Scientist: The target is a polymerase beta nucleotidyltransferase domain-containing protein from Thermoanaerobacterium.

Target sequence: MSIVVHFIICSIKFIGEKYNDIDKMVIYGSRSRGDNRKTSDIDIAVYCKDGSHKGAIYCDLDDINTLLKLDIVFIDDNTDKKLLDNINRDGVII

Starting minibinder sequence: PSPATQRRITFRIFKGYAEEALRQIRRVRARHAAGEISAAEEEAAIYPIMDDYMTNLKREARRLMAQHGFSEDIIREVAREIAKMFD

The predicted pose of the binder on its target:
Amino acid sequence: MSIVVHFIICSIKFIGEKYNDIDKMVIYGSRSRGDNRKTSDIDIAVYCKDGSHKGAIYCDLDDINTLLKLDIVFIDDNTDKKLLDNINRDGVII
Amino acid sequence: PSPATQRRITFRIFKGYAEEALRQIRRVRARHAAGEISAAEEEAAIYPIMDDYMTNLKREARRLMAQHGFSEDIIREVAREIAKMFD
């Protein structure tokens, strides 16, 4: 894992610890497929207890100091099944 | 400027910052290899180097977009390519 990606993941971990509302965060998707594809950006799934702090969580994640594209999704009962399958197959809990 | 020109200019600028960050990281890693600092101290010293690197890249990206009309997509593509230097 590149030093750049590692330090972005550390920033994500700090955000995860900041909010009691967060059950877990999962990094998934293209990172596991190789680094020469357009999907090599970081995809983040956020699981919240009640979702009362989603706006603040999103802003903190969006403010991470990087030019890499972060794709942030909040998982709930209405989340698309194909997306859930991708996360469960490829995801890494952070 | 053309997409090729944008990529070439952006790559040159970003590579310069990456090379400086890597020089600093190599010094920190050498201190750990010499037993002067722990693995935890090494990680703590590398973090601000990477934070400064990313800040410099974002500053240059803003300048290229605002002053020269560079495409955000091209700039992100180059940043992604340059990130491989840290592998």

Every structure and every change in binding described here is predicted, not measured.

In the first trial, binder Ile25, which rests against target Ile3, becomes tyrosine. Is p.Ile25Tyr bad news for binding?

Colleague: Yes, the prediction is bad news. No reliable bound arrangement emerges, perhaps because the ring is too large for the space beside target Ile3. The starting design remains the current lead.

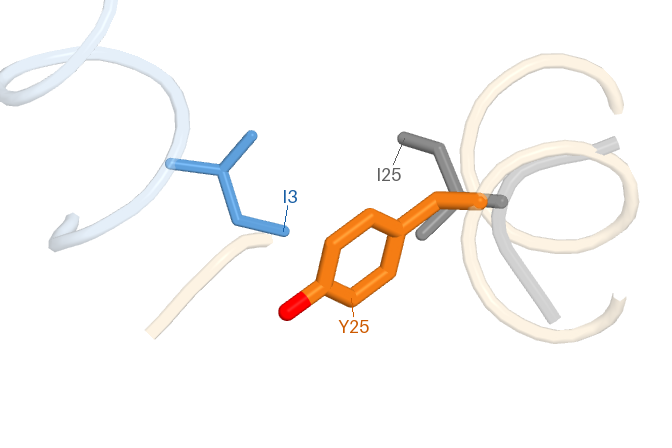
The p.Ile25Tyr substitution beside target Ile3, with the old side chain in gray, the new one in orange and the target in blue. The close-ups each come from a single predicted structure, whose polar contacts are dashed; the text counts only contacts that most of the models share.

Scientist: Binder Ile46 only grazes target Ile3. Does p.Ile46Phe compromise recognition of the target?

Colleague: Yes, predicted recognition is compromised. The binder's placement becomes uncertain, so I can only suggest that this light contact leaves too little room for a ring.

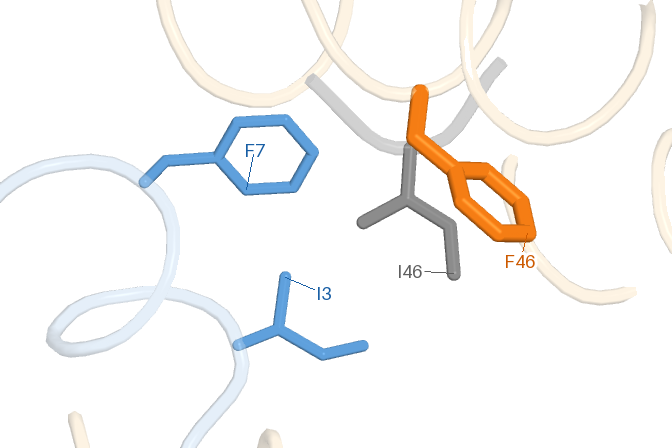
The p.Ile46Phe substitution with target Ile3 and Phe7.

Scientist: Binder Glu43 hydrogen-bonds to target His6. Is p.Glu43Met likely to be harmful to binding?

Colleague: No, it is predicted to be neutral. Methionine lies against target His6, and binder Asp87 loses its contact with target Ser2. Packing may make up for the hydrogen bond, but without a gain, glutamate stays.

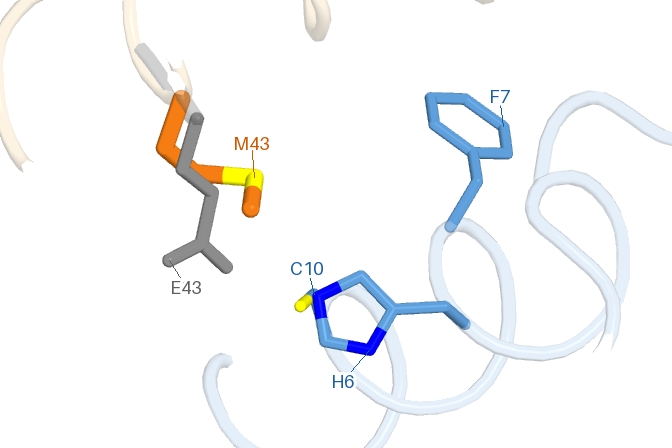
The p.Glu43Met substitution with target His6, Phe7 and Cys10.

Scientist: Binder Leu57, in the second helix, sits against target Leu67. Is the p.Leu57Arg variant a stronger binder?

Colleague: No, it is modelled as a weaker binder, with no dependable fit to the target. A charged side chain is probably a poor partner for that nonpolar leucine.

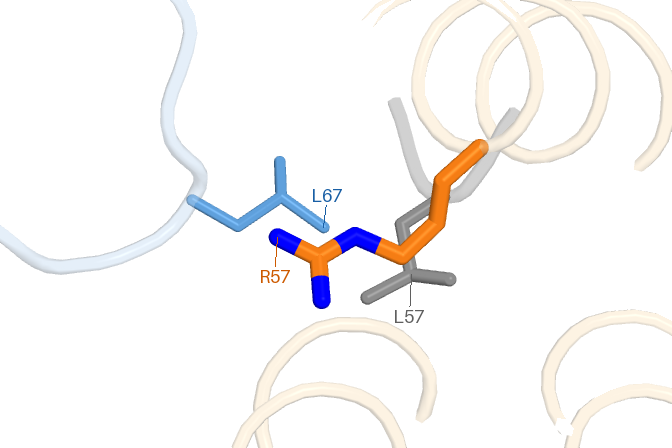
The p.Leu57Arg substitution beside target Leu67.

Scientist: Binder Arg12, in the first helix, makes no consistent target contact. Does p.Arg12Glu compromise binding relative to the current lead?

Colleague: No, it about matches it in the prediction, and is not kept. Glutamate makes no consistent contact either, which probably explains why reversing the charge matters so little.

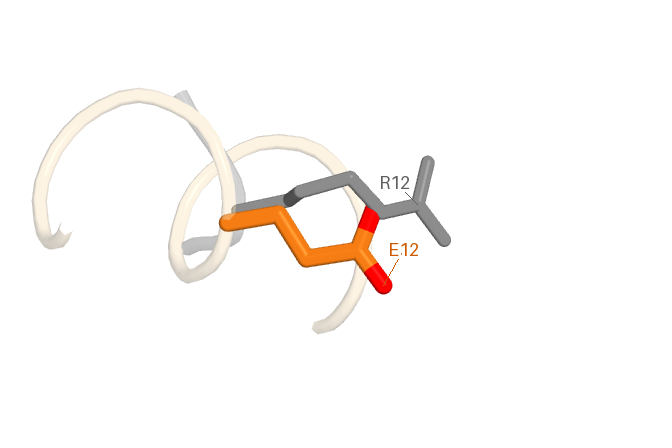
The p.Arg12Glu substitution, with no target residue near enough to draw.

Scientist: Back at binder Ile25 and its contact with target Ile3, is p.Ile25Phe likely to strengthen binding?

Colleague: No, it is expected to weaken it, and the complex cannot be modelled with confidence. Since both phenylalanine and tyrosine fare worse, ring bulk seems a likelier cause than tyrosine's hydroxyl.

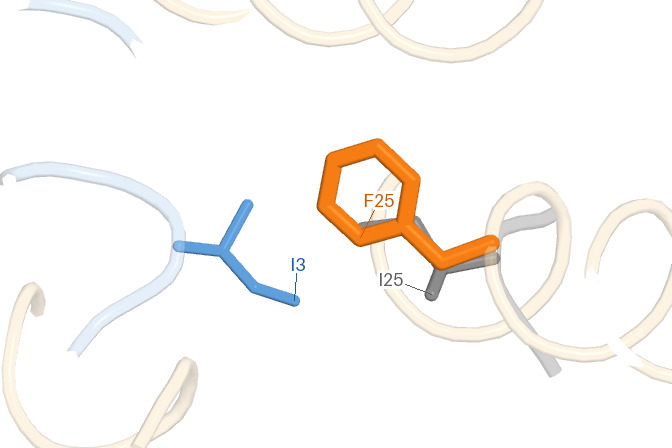
The p.Ile25Phe substitution beside target Ile3.

Scientist: Binder Ala83, in the third helix, tucks against target Val4. Is p.Ala83Arg bad news for binding?

Colleague: Yes, it's bad news in the prediction, which gives no trustworthy placement. A long, charged arginine may not fit where a methyl group meets a nonpolar surface.

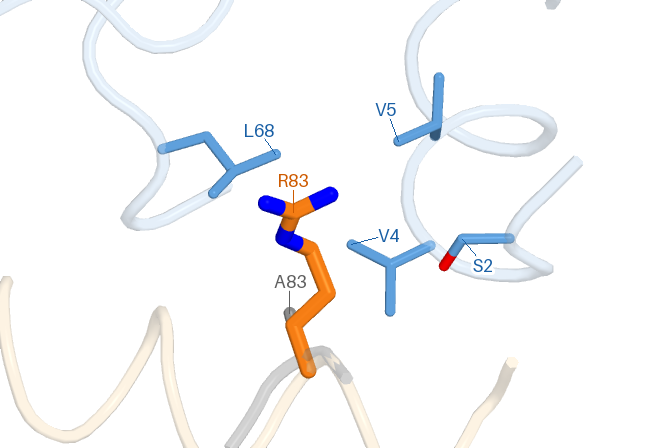
The p.Ala83Arg substitution with target Ser2, Val4, Val5 and Leu68.

Scientist: Binder Tyr47 faces a target helix, leaning on its Phe7 and hydrogen-bonding to its Ser11. Does p.Tyr47Leu compromise recognition?

Colleague: No, predicted recognition is essentially unaffected, and the current lead stands. Leucine still meets target Phe7 but drops the hydrogen bond, while binder Asp87 loses touch with target Ser2. That hydrogen bond may bring little net benefit.

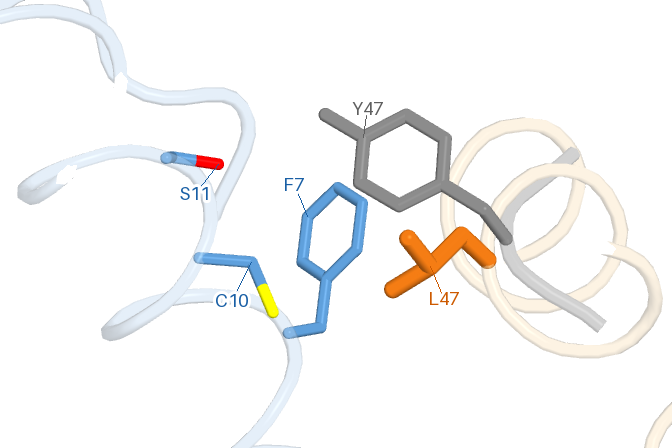
The p.Tyr47Leu substitution with target Phe7, Cys10 and Ser11.

Scientist: Starting again from binder Tyr47 and those same contacts, is p.Tyr47Phe likely to be harmful?

Colleague: No, the predicted benefit is large, and this variant becomes the current lead. Phenylalanine gives up the bond to target Ser11 and nestles against both Phe7 and Cys10 of the target. Removing the hydroxyl probably lets the ring settle onto a nonpolar patch that leucine covers less fully.

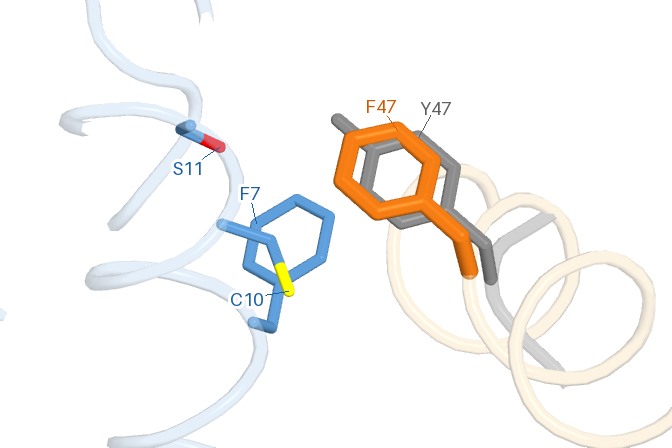
The p.Tyr47Phe substitution with target Phe7, Cys10 and Ser11.

Scientist: Binder Phe86 covers target Ile3 and Val4, and shares a backbone-to-backbone hydrogen bond with that isoleucine. Is the p.Phe86Val variant a stronger binder?

Colleague: No, it is predicted to be weaker. Of those contacts, valine keeps only the packing with target Ile3. Binder Asp87 gains a hydrogen bond to the backbone of target Ser2, while binder Met54 loses target Thr66. Valine is probably too short to anchor this end of the helix.

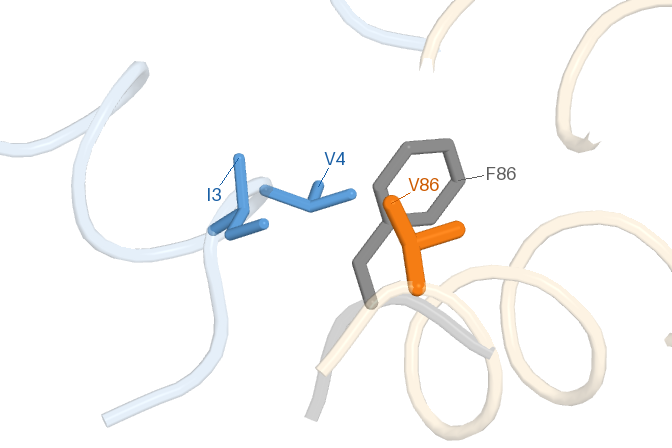
The p.Phe86Val substitution with target Ile3 and Val4.

Scientist: Binder Asp87, at the chain's end, just brushes target Ser2 in the current lead. Does p.Asp87Leu compromise binding relative to that design?

Colleague: Yes, it compromises computed binding. Leucine actually makes fuller contact with target Ser2, so the contacts do not explain the loss.

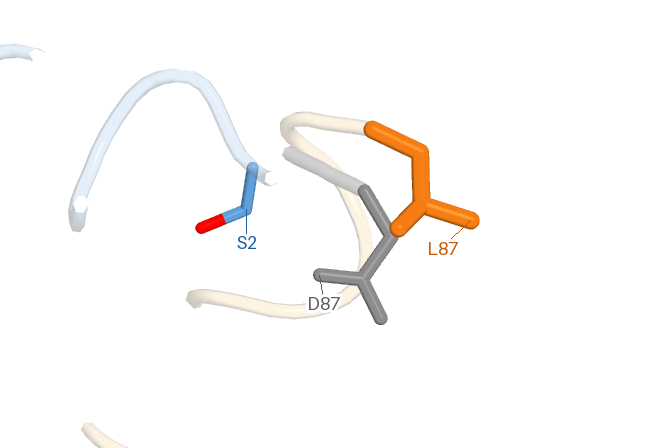
The p.Asp87Leu substitution beside target Ser2.

Scientist: Binder Ala79, in the third helix, touches Leu67 in a target loop. Is p.Ala79Glu likely to strengthen binding?

Colleague: No, it is expected to weaken it greatly, and no convincing complex results. Glutamate probably brings both bulk and charge into a tight, nonpolar spot.

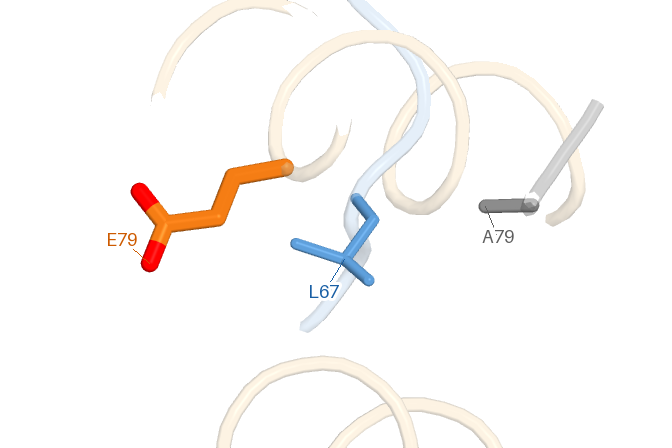
The p.Ala79Glu variant laid onto the earlier design's pose, beside target Leu67.

Scientist: Binder Asp51 contacts target Phe7 and hydrogen-bonds to target Asn65 through both backbone and side chain. Is p.Asp51Asn bad news for binding?

Colleague: No, the prediction is good news, and the substitution joins p.Tyr47Phe in the current lead. Asparagine makes the same contacts, and binder Ala83 loses its contact with target Val4, so the contacts do not account for the gain. Possibly a neutral amide costs less to shield from water than a carboxylate.

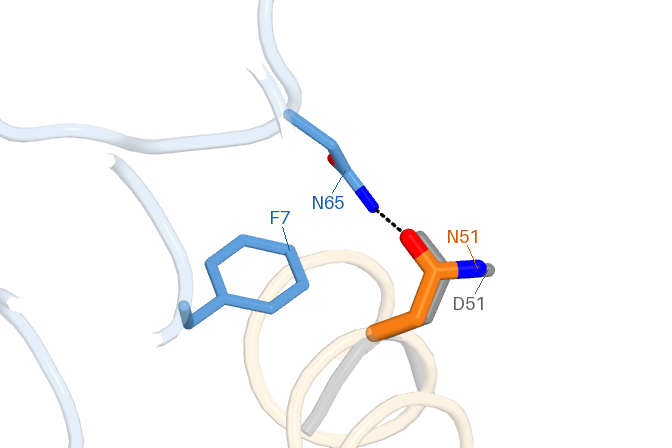
The p.Asp51Asn substitution with target Phe7 and Asn65.

Scientist: Binder Phe47 spans target Phe7 and Cys10. Does p.Phe47Leu compromise recognition?

Colleague: Yes, predicted recognition is severely compromised. Leucine hardly reaches target Phe7, and binder Phe86 loses its backbone hydrogen bond to target Ile3. Leucine roughly equals tyrosine in the earlier trial yet falls far below phenylalanine here, suggesting that the site favors a ring without a hydroxyl.

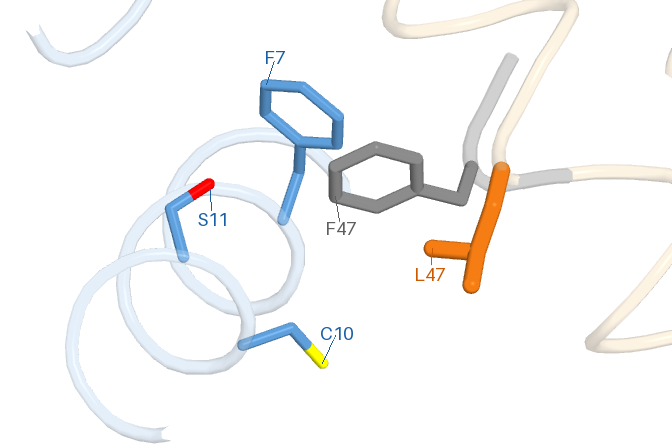
The p.Phe47Leu substitution with target Phe7, Cys10 and Ser11.

Scientist: Returning to binder Ala79, against target Leu67, is p.Ala79Lys likely to be harmful?

Colleague: Yes, it is predicted to be very harmful, leaving the bound arrangement in doubt. With both charges faring badly, this position probably needs something small and uncharged.

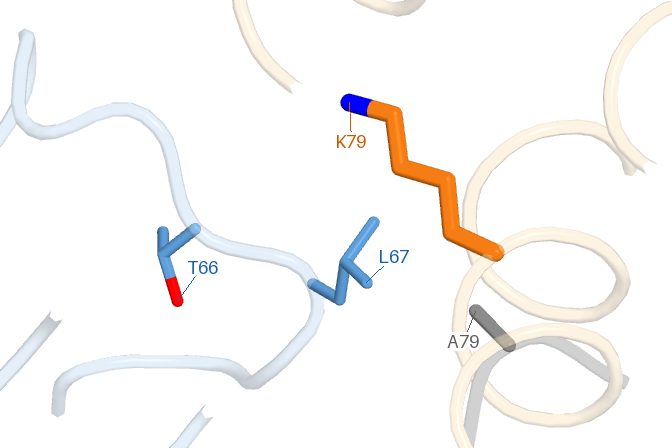
The p.Ala79Lys substitution with target Thr66 and Leu67.

Scientist: Binder Ile25 still rests against target Ile3. Is the p.Ile25Val variant a stronger binder?

Colleague: No, it is modelled as binding about as well, so isoleucine stays. Valine only skims target Ile3. The position seems to tolerate a little trimming better than an aromatic ring.

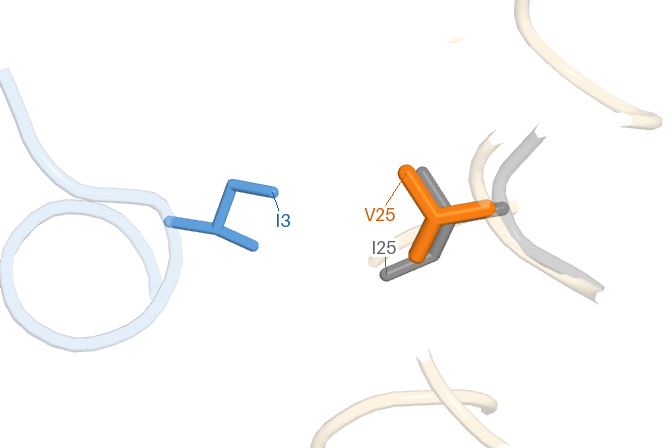
The p.Ile25Val substitution beside target Ile3.

Scientist: Binder Met54, in the second helix, lies among target Val4, Phe7, Asn65 and Thr66. Does p.Met54Gly compromise binding relative to the current lead?

Colleague: No, it's a predicted improvement, and it is carried forward. Glycine retains only a faint contact with target Asn65. Binder Lys58 gains a hydrogen bond to the backbone of target Ile64, while binder Asn51 loses its backbone bond to target Asn65. Glycine usually destabilizes helices, but removing the side chain may let the target loop settle more comfortably here.

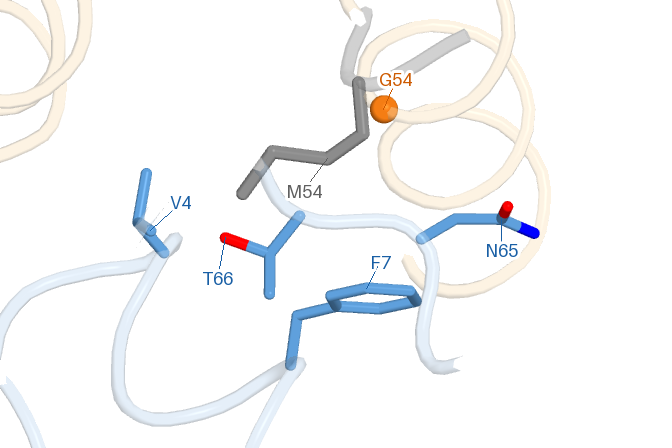
The p.Met54Gly substitution with target Val4, Phe7, Asn65 and Thr66.

Scientist: Which design ranks best overall?

Colleague: The one combining p.Tyr47Phe, p.Asp51Asn and p.Met54Gly. Its predicted binding is far better than the starting design's, and its interface is modelled with confidence.

Final sequence: PSPATQRRITFRIFKGYAEEALRQIRRVRARHAAGEISAAEEEAAIFPIMNDYGTNLKREARRLMAQHGFSEDIIREVAREIAKMFD

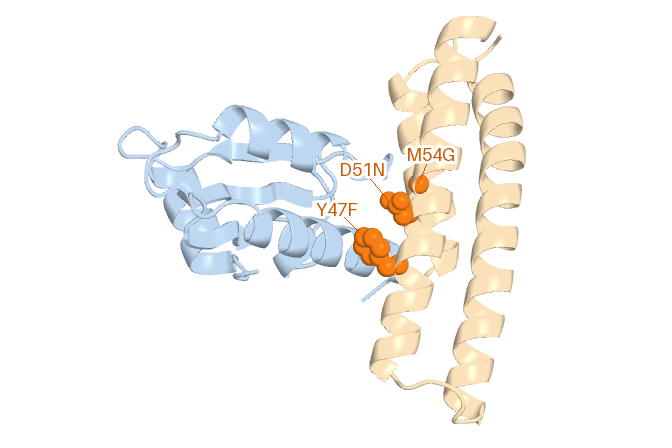
The whole final complex, with the target in pale blue, the binder in pale orange and the side chains that differ from the start as orange spheres.

Scientist: What does this target want from a binder?

Colleague: The predictions favor nonpolar cover for two patches. On the target helix bearing Ile3, Val4, Phe7 and Cys10, they favor phenylalanine at binder positions 47 and 86 and isoleucine or valine at 25, alongside the untested Met50. Around target Leu67, they favor the binder's nonpolar Leu57 and small Ala79, with its Phe14 and Ala61 also in contact.

Near target Asn65, they prefer a neutral amide at binder position 51 and glycine over methionine at 54. Binder Thr55, Lys58 and Arg76 hydrogen-bond to that target loop, and binder Arg80 forms a salt bridge with target Asp41, though no trial tests these four. Binder position 43 accepts glutamate or methionine against target His6.

On the binder, the predictions argue against aromatic rings at 25 or 46, long charged side chains at 57, 79 or 83, smaller aliphatic replacements for Phe47 or Phe86, and leucine at 87.